# Side-chain edits to a minibinder against a plant U-box domain

The U-box domain of Arabidopsis thaliana U-box domain-containing protein 5 posed a mixed chemical problem. The site combined nonpolar side chains with charged groups and exposed backbone, much of it in loops. A helical binder had to cover the greasy parts without stripping water from polar groups it could not pair with.

Target sequence: TLPEKFKCTLSRTVMYDPVIISSGNTFERMQIQKWFDEGNDSCPISKRKLDDFTLKPNVELKSQISEWCAKNGLD

Starting 75-residue minibinder: SEEADLNRRMQGLWKRRGELFRMAERPDLSRREKRRLEREMEDVMAAFQRLAEQLDRVRARMRARNGGGAAAQQQ

Structure prediction before any mutation:
């Protein structure tokens, strides 16, 4: 079963390239980048205004998703 | 089988997502081409998610037919 933690709240689909934003929440890179590019300055989940828009790779979550894919015969 | 068909289709979509990612890394893409690749990546992940949900349902049905799933509901 696909764990809920692997899904991006913006896209509602499994994340291919998960990134952490300054609020501590994780999103699909392309979706959160689009969110900020559209002029939004808040976290989509917490709704709090952000001062830092850096996207950090969520390496641990990416590893977990990759492991799940391997267990299910996916790349 | 139904499960095997779903797995094969999901594997293809995951592979396609990786291909699209690599294509989008090219620095000489026009704005139109970049937008097209981003939309296709979104479509691929949406399809992958639908199949993952179908796979969960198929696996749940298989557990119920084997008798084990029905017994787990009480406790």
């Amino acid at each position: 079963t696909l764990p809920e933690k692997f899904k991006c709240t913006l896209s509602r689909t499994v994340m291919y390239d998960p990134v952490i934003i300054s609020s501590g929440n994780t999103f699909e890179r392309m979706q959160i980048q689009k969110w900020f590019d559209e002029g939004n300055d808040s976290c989509p989940i917490s709704k709090r205004k952000l001062d830092d828009f850096t996207l950090k790779p969520n390496v641990e979550l990416k590893s977990q998703i990759s492991e799940w894919c391997a267990k299910n015969g996916l790349d | 089988s139904e499960e095997a068909d779903l797995n094969r289709r999901m594997q293809g979509l995951w592979k396609r997502r990786g291909e699209l990612f690599r294509m989008a890394e090219r620095p000489d893409l026009s704005r139109r081409e970049k937008r097209r690749l981003e939309r296709e990546m979104e479509d691929v992940m949406a399809a992958f998610q639908r199949l993952a949900e179908q796979l969960d349902r198929v696996r749940a049905r298989m557990r119920a037919r084997n008798g084990g799933g029905a017994a787990a509901q009480q406790q």

All structures and effects on binding here were computed, so they are a model's plausible guesses and not measurements. Each round made one edit to the reference, meaning the best design up to that point.

## Round 1: Q11K

Binder Q11, in helix 1, lay against target L74 and hydrogen-bonded to the backbone of target G73. As a result of Q11K, predicted affinity increased, and the edit was carried forward. Lysine kept the L74 contact but lost the hydrogen bond. Its charge may have suited the target's acidic end, although no salt bridge appeared.

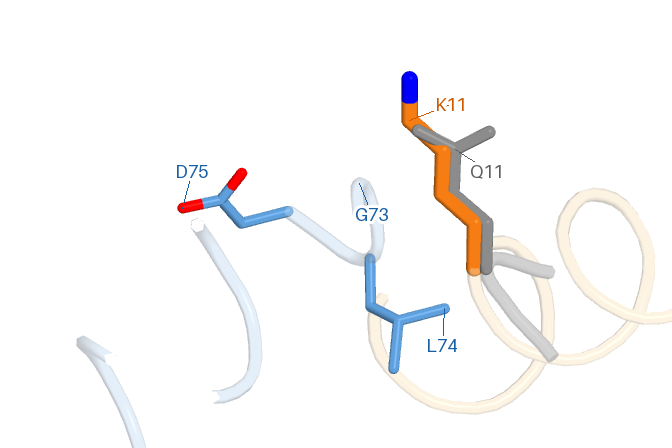
Q11K is shown with target G73, L74 and D75, the old side chain in gray, the new one in orange and target residues in blue. Here and below, any dashes link polar atoms that lie close in one sampled model; the description keeps to bonds found in a majority of the models.

## Round 2: M10L

Binder M10, in helix 1, also rested on target L74. The computed verdict on M10L was a severely impaired binder, and methionine stayed. The variant could not be placed reliably on the target. Possibly a branched side chain fitted poorly where flexible methionine had lain.

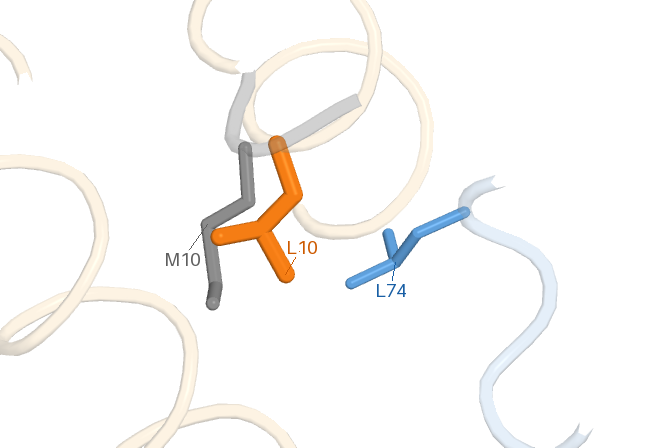
M10L is shown beside target L74.

## Round 3: N7V

Binder N7, in helix 1, only grazed target N72 and L74. Incorporating N7V boosted predicted affinity greatly, and this variant became the reference. Valine settled against L74, probably giving that leucine a nonpolar partner that was cheaper to bury than an amide.

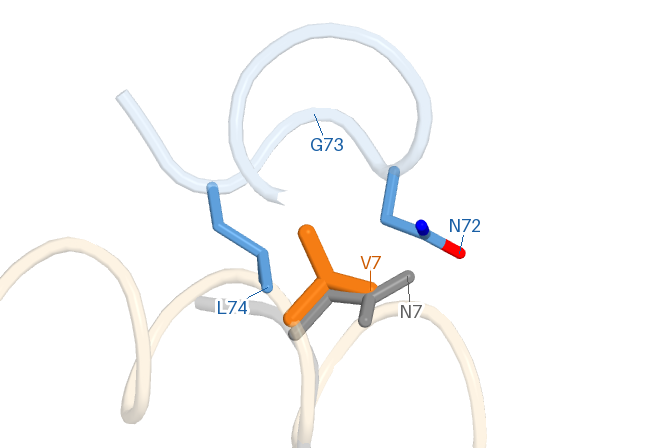
N7V is shown with target N72, G73 and L74.

## Round 4: D56I

Binder D56, in helix 2, touched target T1 and hydrogen-bonded to the backbone of target L2. In the D56I variant, modelled recognition of the target about equalled that of the reference, which was kept. Isoleucine lay against L2, so nonpolar contact may have offset the lost bond.

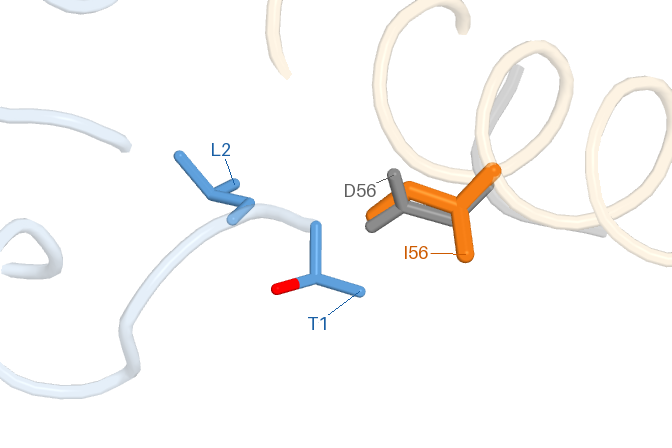
D56I is shown with target T1 and L2.

## Round 5: E42L

Binder E42, in helix 2, formed a hydrogen bond with target Q31. With E42L in place, the binder was predicted to bind worse, and the edit was dropped. Leucine contacted target M30 and Q31 without that bond. Covering the glutamine amide while offering it no partner may have been the cost.

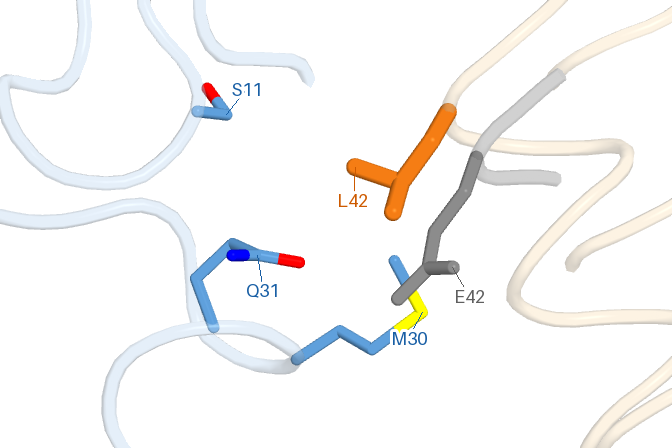
E42L is shown with target S11, M30 and Q31.

## Round 6: M10I

This edit put isoleucine in place of binder M10, the helix 1 neighbour of target L74. Owing to M10I, the modelled complex weakened, and the reference stood. Isoleucine still reached L74, so contact alone did not explain the loss. Taken with M10L, it suggested a preference for a long, unbranched chain.

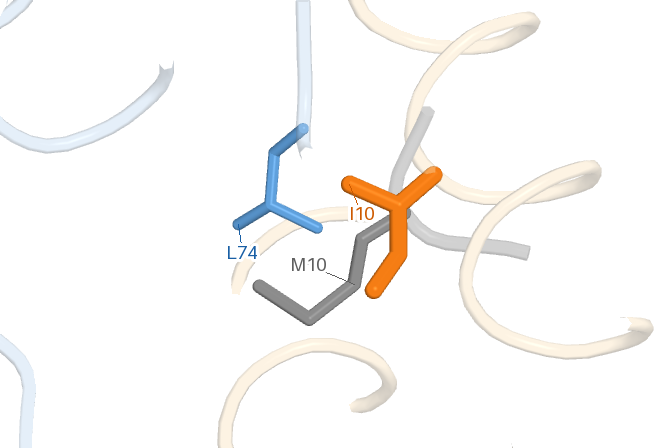
M10I is shown beside target L74.

## Round 7: R59T

Binder R59, in helix 2, hydrogen-bonded to target N72. After R59T, predicted affinity held, and the edit was not adopted. Threonine made no lasting target contact, which suggested that the arginine's bond had contributed little.

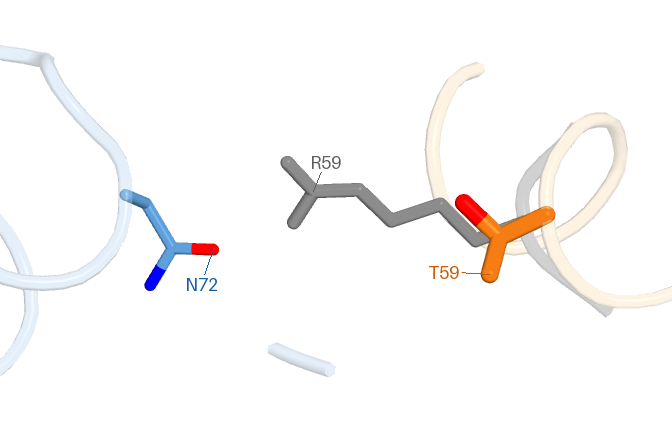
R59T is shown beside target N72.

## Round 8: F48M

Binder F48, in helix 2, sat against target V14, W68 and L74. The computed verdict on F48M was a much poorer binder, so phenylalanine remained. No dependable bound arrangement emerged, leaving no new contacts from which to read a cause.

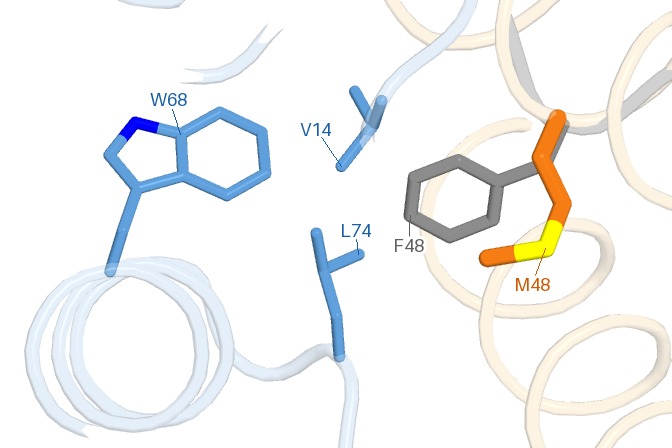
F48M is laid onto the earlier design's pose, with target V14, W68 and L74.

## Round 9: F21I

Binder F21, in helix 1, made only glancing contact with target Y16. Incorporating F21I sharply reduced predicted affinity, and the edit was discarded. The variant's position on the target was uncertain. So light a contact hardly explained the loss; the ring may have helped support the binder's own helices.

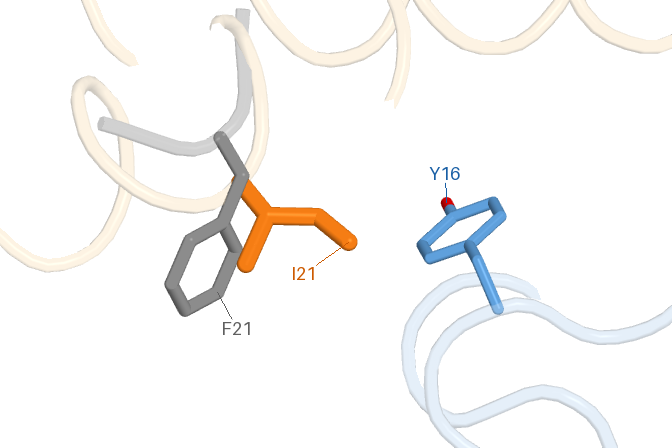
F21I is shown beside target Y16.

## Round 10: Q49T

Binder Q49, in helix 2, touched target K7 and T13 and hydrogen-bonded to the backbone of target V14. In the Q49T variant, predicted recognition improved, making it the new reference.

Threonine kept the backbone bond and lay against both T13 and V14. Elsewhere, binder A52 met target W68 and binder E53 formed a salt bridge with target K7, while binder W14 lost contact with target I65. The shorter side chain may have let helix 2 seat more closely while still satisfying the loop backbone.

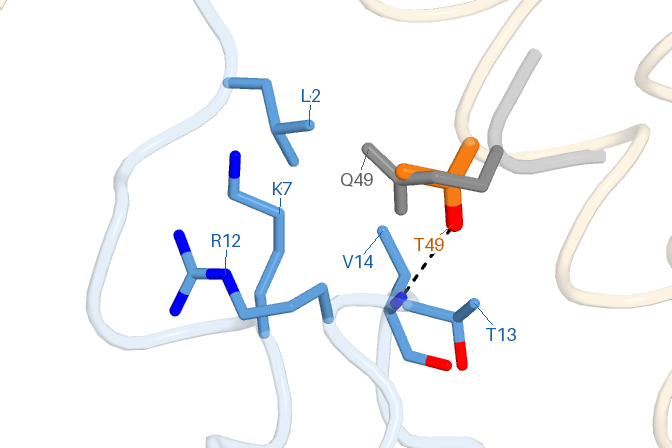
Q49T is shown with target L2, K7, R12, T13 and V14.

## Round 11: M45V

Binder M45, in helix 2, leaned on target V14. The computed verdict on M45V was an equivalent binder, and the reference was unchanged. Valine touched target T13 and V14. Binder W14 gained target V14 and I65, and binder F21 gained target Y16, but binder A52 left target W68. These shifts may have cancelled out.

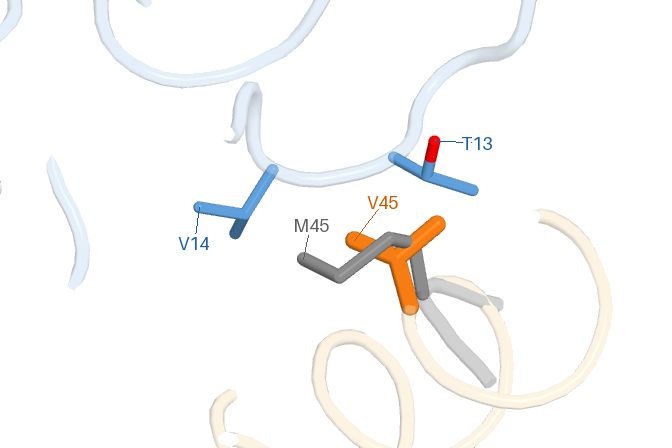
M45V is shown with target T13 and V14.

## Round 12: Q75E

Binder Q75, at the end of the terminal loop, had no persistent target contact. Incorporating Q75E did not appreciably alter predicted affinity, and it was not kept. Glutamate hydrogen-bonded to the backbone of target T1, but tethering a mobile tail may have cost as much as the bond returned.

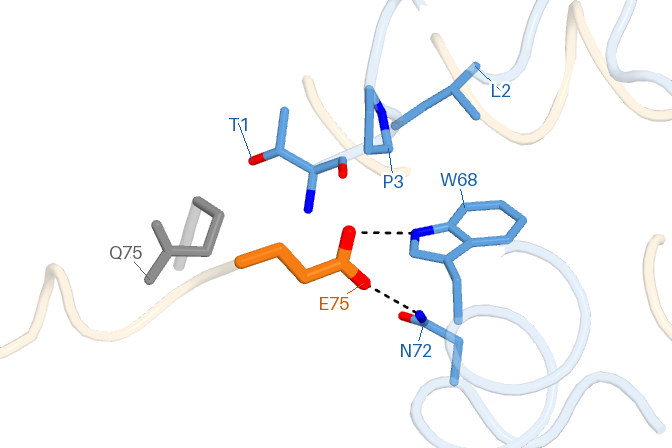
Q75E is shown with target T1, L2, P3, W68 and N72.

## Round 13: A46Q

Binder A46, in helix 2, just brushed target T13. In the A46Q variant, computed recognition roughly matched the reference, so alanine stayed. Glutamine made fuller contact with T13, apparently at a spot where extra coverage was worth little.

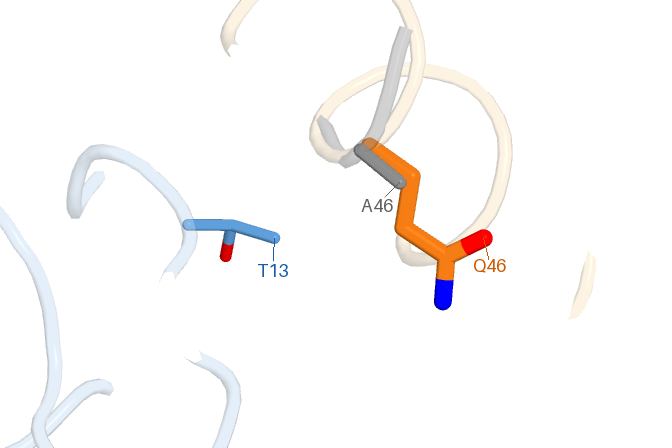
A46Q is shown beside target T13.

## Round 14: W14M

Binder W14, in helix 1, lay against target Y16 and C69. With W14M in place, the binder was expected to bind about as well, and the reference was retained. Methionine kept Y16 but lost C69, suggesting that a smaller nonpolar chain was sufficient.

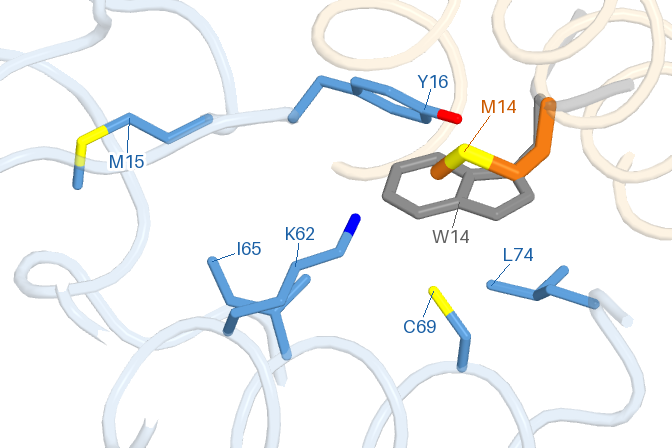
W14M is shown with target M15, Y16, K62, I65, C69 and L74.

## Round 15: F48V

This edit shortened binder F48, the helix 2 residue touching target V14, W68 and L74. With F48V, the modelled complex stayed about as stable, and the edit was not carried forward.

Valine made no consistent target contact, but binder M10 reached target W68, and binder W14 reached target V14 and I65. These neighbours may have compensated for the missing ring. Why methionine had fared so much worse was unclear, and that comparison had used an earlier reference lacking Q49T.

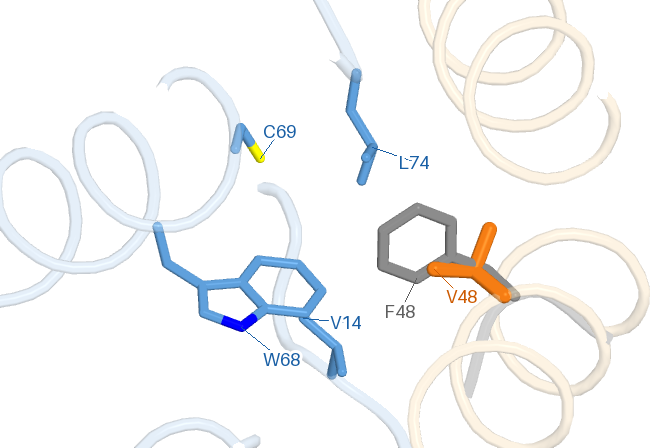
F48V is shown with target V14, W68, C69 and L74.

## Round 16: E42S

Serine replaced binder E42, the helix 2 hydrogen-bond partner of target Q31. Following E42S, predicted affinity held, and glutamate was kept. Serine scarcely reached target M30 and Q31, while binder F21 gained contact with target Y16. The bond thus seemed dispensable, and leucine's earlier penalty more likely came from nonpolar bulk beside the amide.

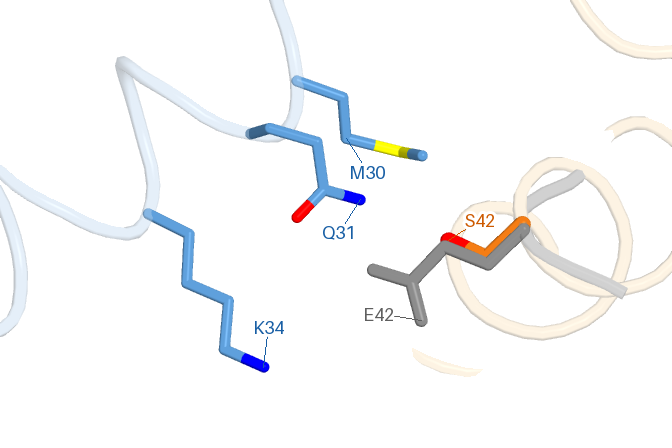
E42S is shown with target M30, Q31 and K34.

## Round 17: M41F

Binder M41, in helix 2, rested against target M30. The computed verdict on M41F was a badly impaired binder, and the edit was rejected. Phenylalanine touched target Y16 as well as M30, and binder F21 also met Y16. The added contacts did not explain the loss, though a rigid ring may have crowded this region.

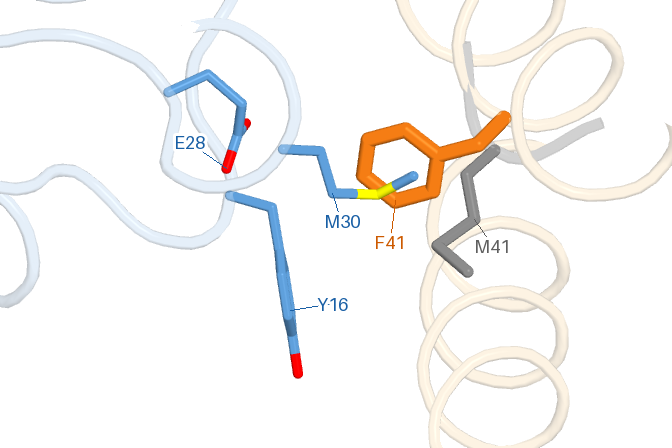
M41F is shown with target Y16, E28 and M30.

## Round 18: A46F

Phenylalanine replaced binder A46, which had skimmed target T13 from helix 2. Incorporating A46F left predicted affinity about level, and the reference stood. The ring lay on T13, and binder F21 gained contact with target Y16. As with glutamine, the position seemed to accept bulk without rewarding it.

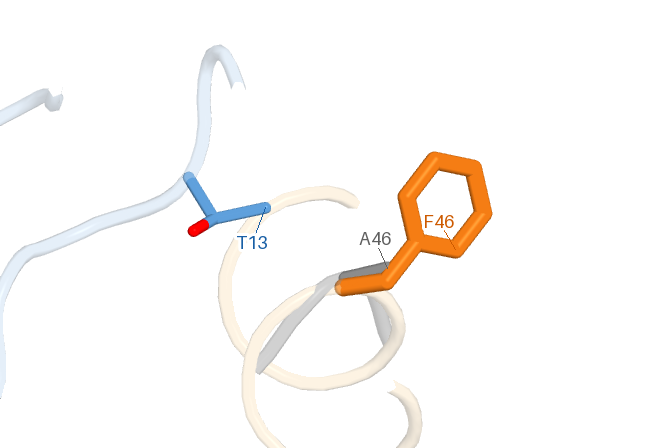
A46F is shown beside target T13.

## Round 19: E38P

Binder E38, in helix 2, lay alongside target M30. In the E38P variant, predicted recognition was poorer than in the reference, and the edit was dropped.

Proline still touched M30, but binder M41 no longer did. Target Y16 lost binder W14 and R17 and met binder M41 and M45 instead, while binder R17 came near the similarly charged target K62. Proline lacks the backbone hydrogen that helices rely on, and may have distorted helix 2 enough to shift the interface.

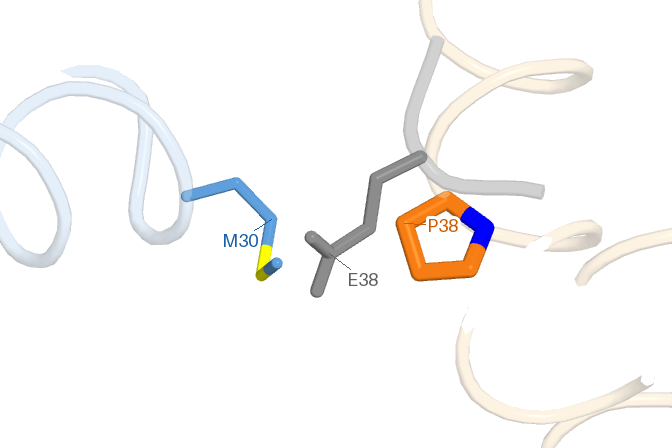
E38P is shown beside target M30.

## The resulting design

The best design overall was the round 10 variant, carrying N7V, Q11K and Q49T. It was predicted to bind far better than the start, and its interface was modelled with confidence.

Final sequence: SEEADLVRRMKGLWKRRGELFRMAERPDLSRREKRRLEREMEDVMAAFTRLAEQLDRVRARMRARNGGGAAAQQQ

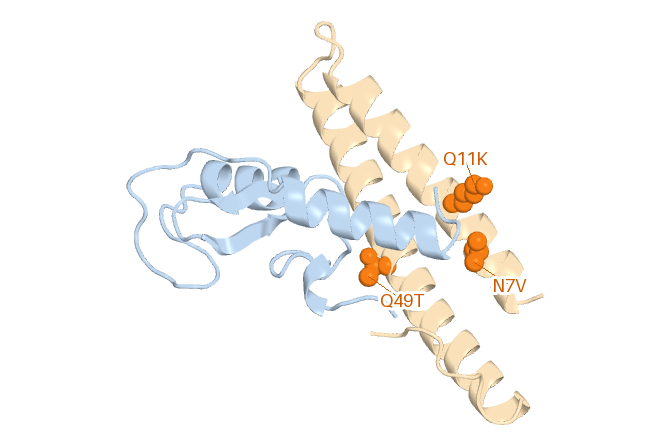
The whole final complex is shown with the target in pale blue, the binder in pale orange and the side chains that differ from the start as orange spheres.

## What this target wants from a binder

Around target L74, the predictions favored valine at binder position 7, unbranched methionine at 10 and lysine at 11. Valine brought a large gain, although its L74 contact was not evident in the final model. At the target's T13 and V14 loop, they favored threonine at binder position 49, a short side chain able to pack and hydrogen-bond to backbone. That edit also brought binder A52 to target W68 and binder E53 to target K7.

Near target Y16 and M30, the predictions favored phenylalanine at binder position 21 and flexible methionine at 41. Facing target Q31, binder position 42 did better with polar glutamate or serine than with leucine. Binder positions 14, 45 and 48 supplied nonpolar contact, yet each tolerated a particular smaller residue. The edits tried at 46, 56, 59 and 75 made little difference.

In the binder, the predictions argued against leucine or isoleucine at 10, isoleucine at 21, proline at 38, phenylalanine at 41, leucine at 42 and methionine at 48. They appeared to favor side chains matched to the local shape and polarity over those that simply touched more of the target.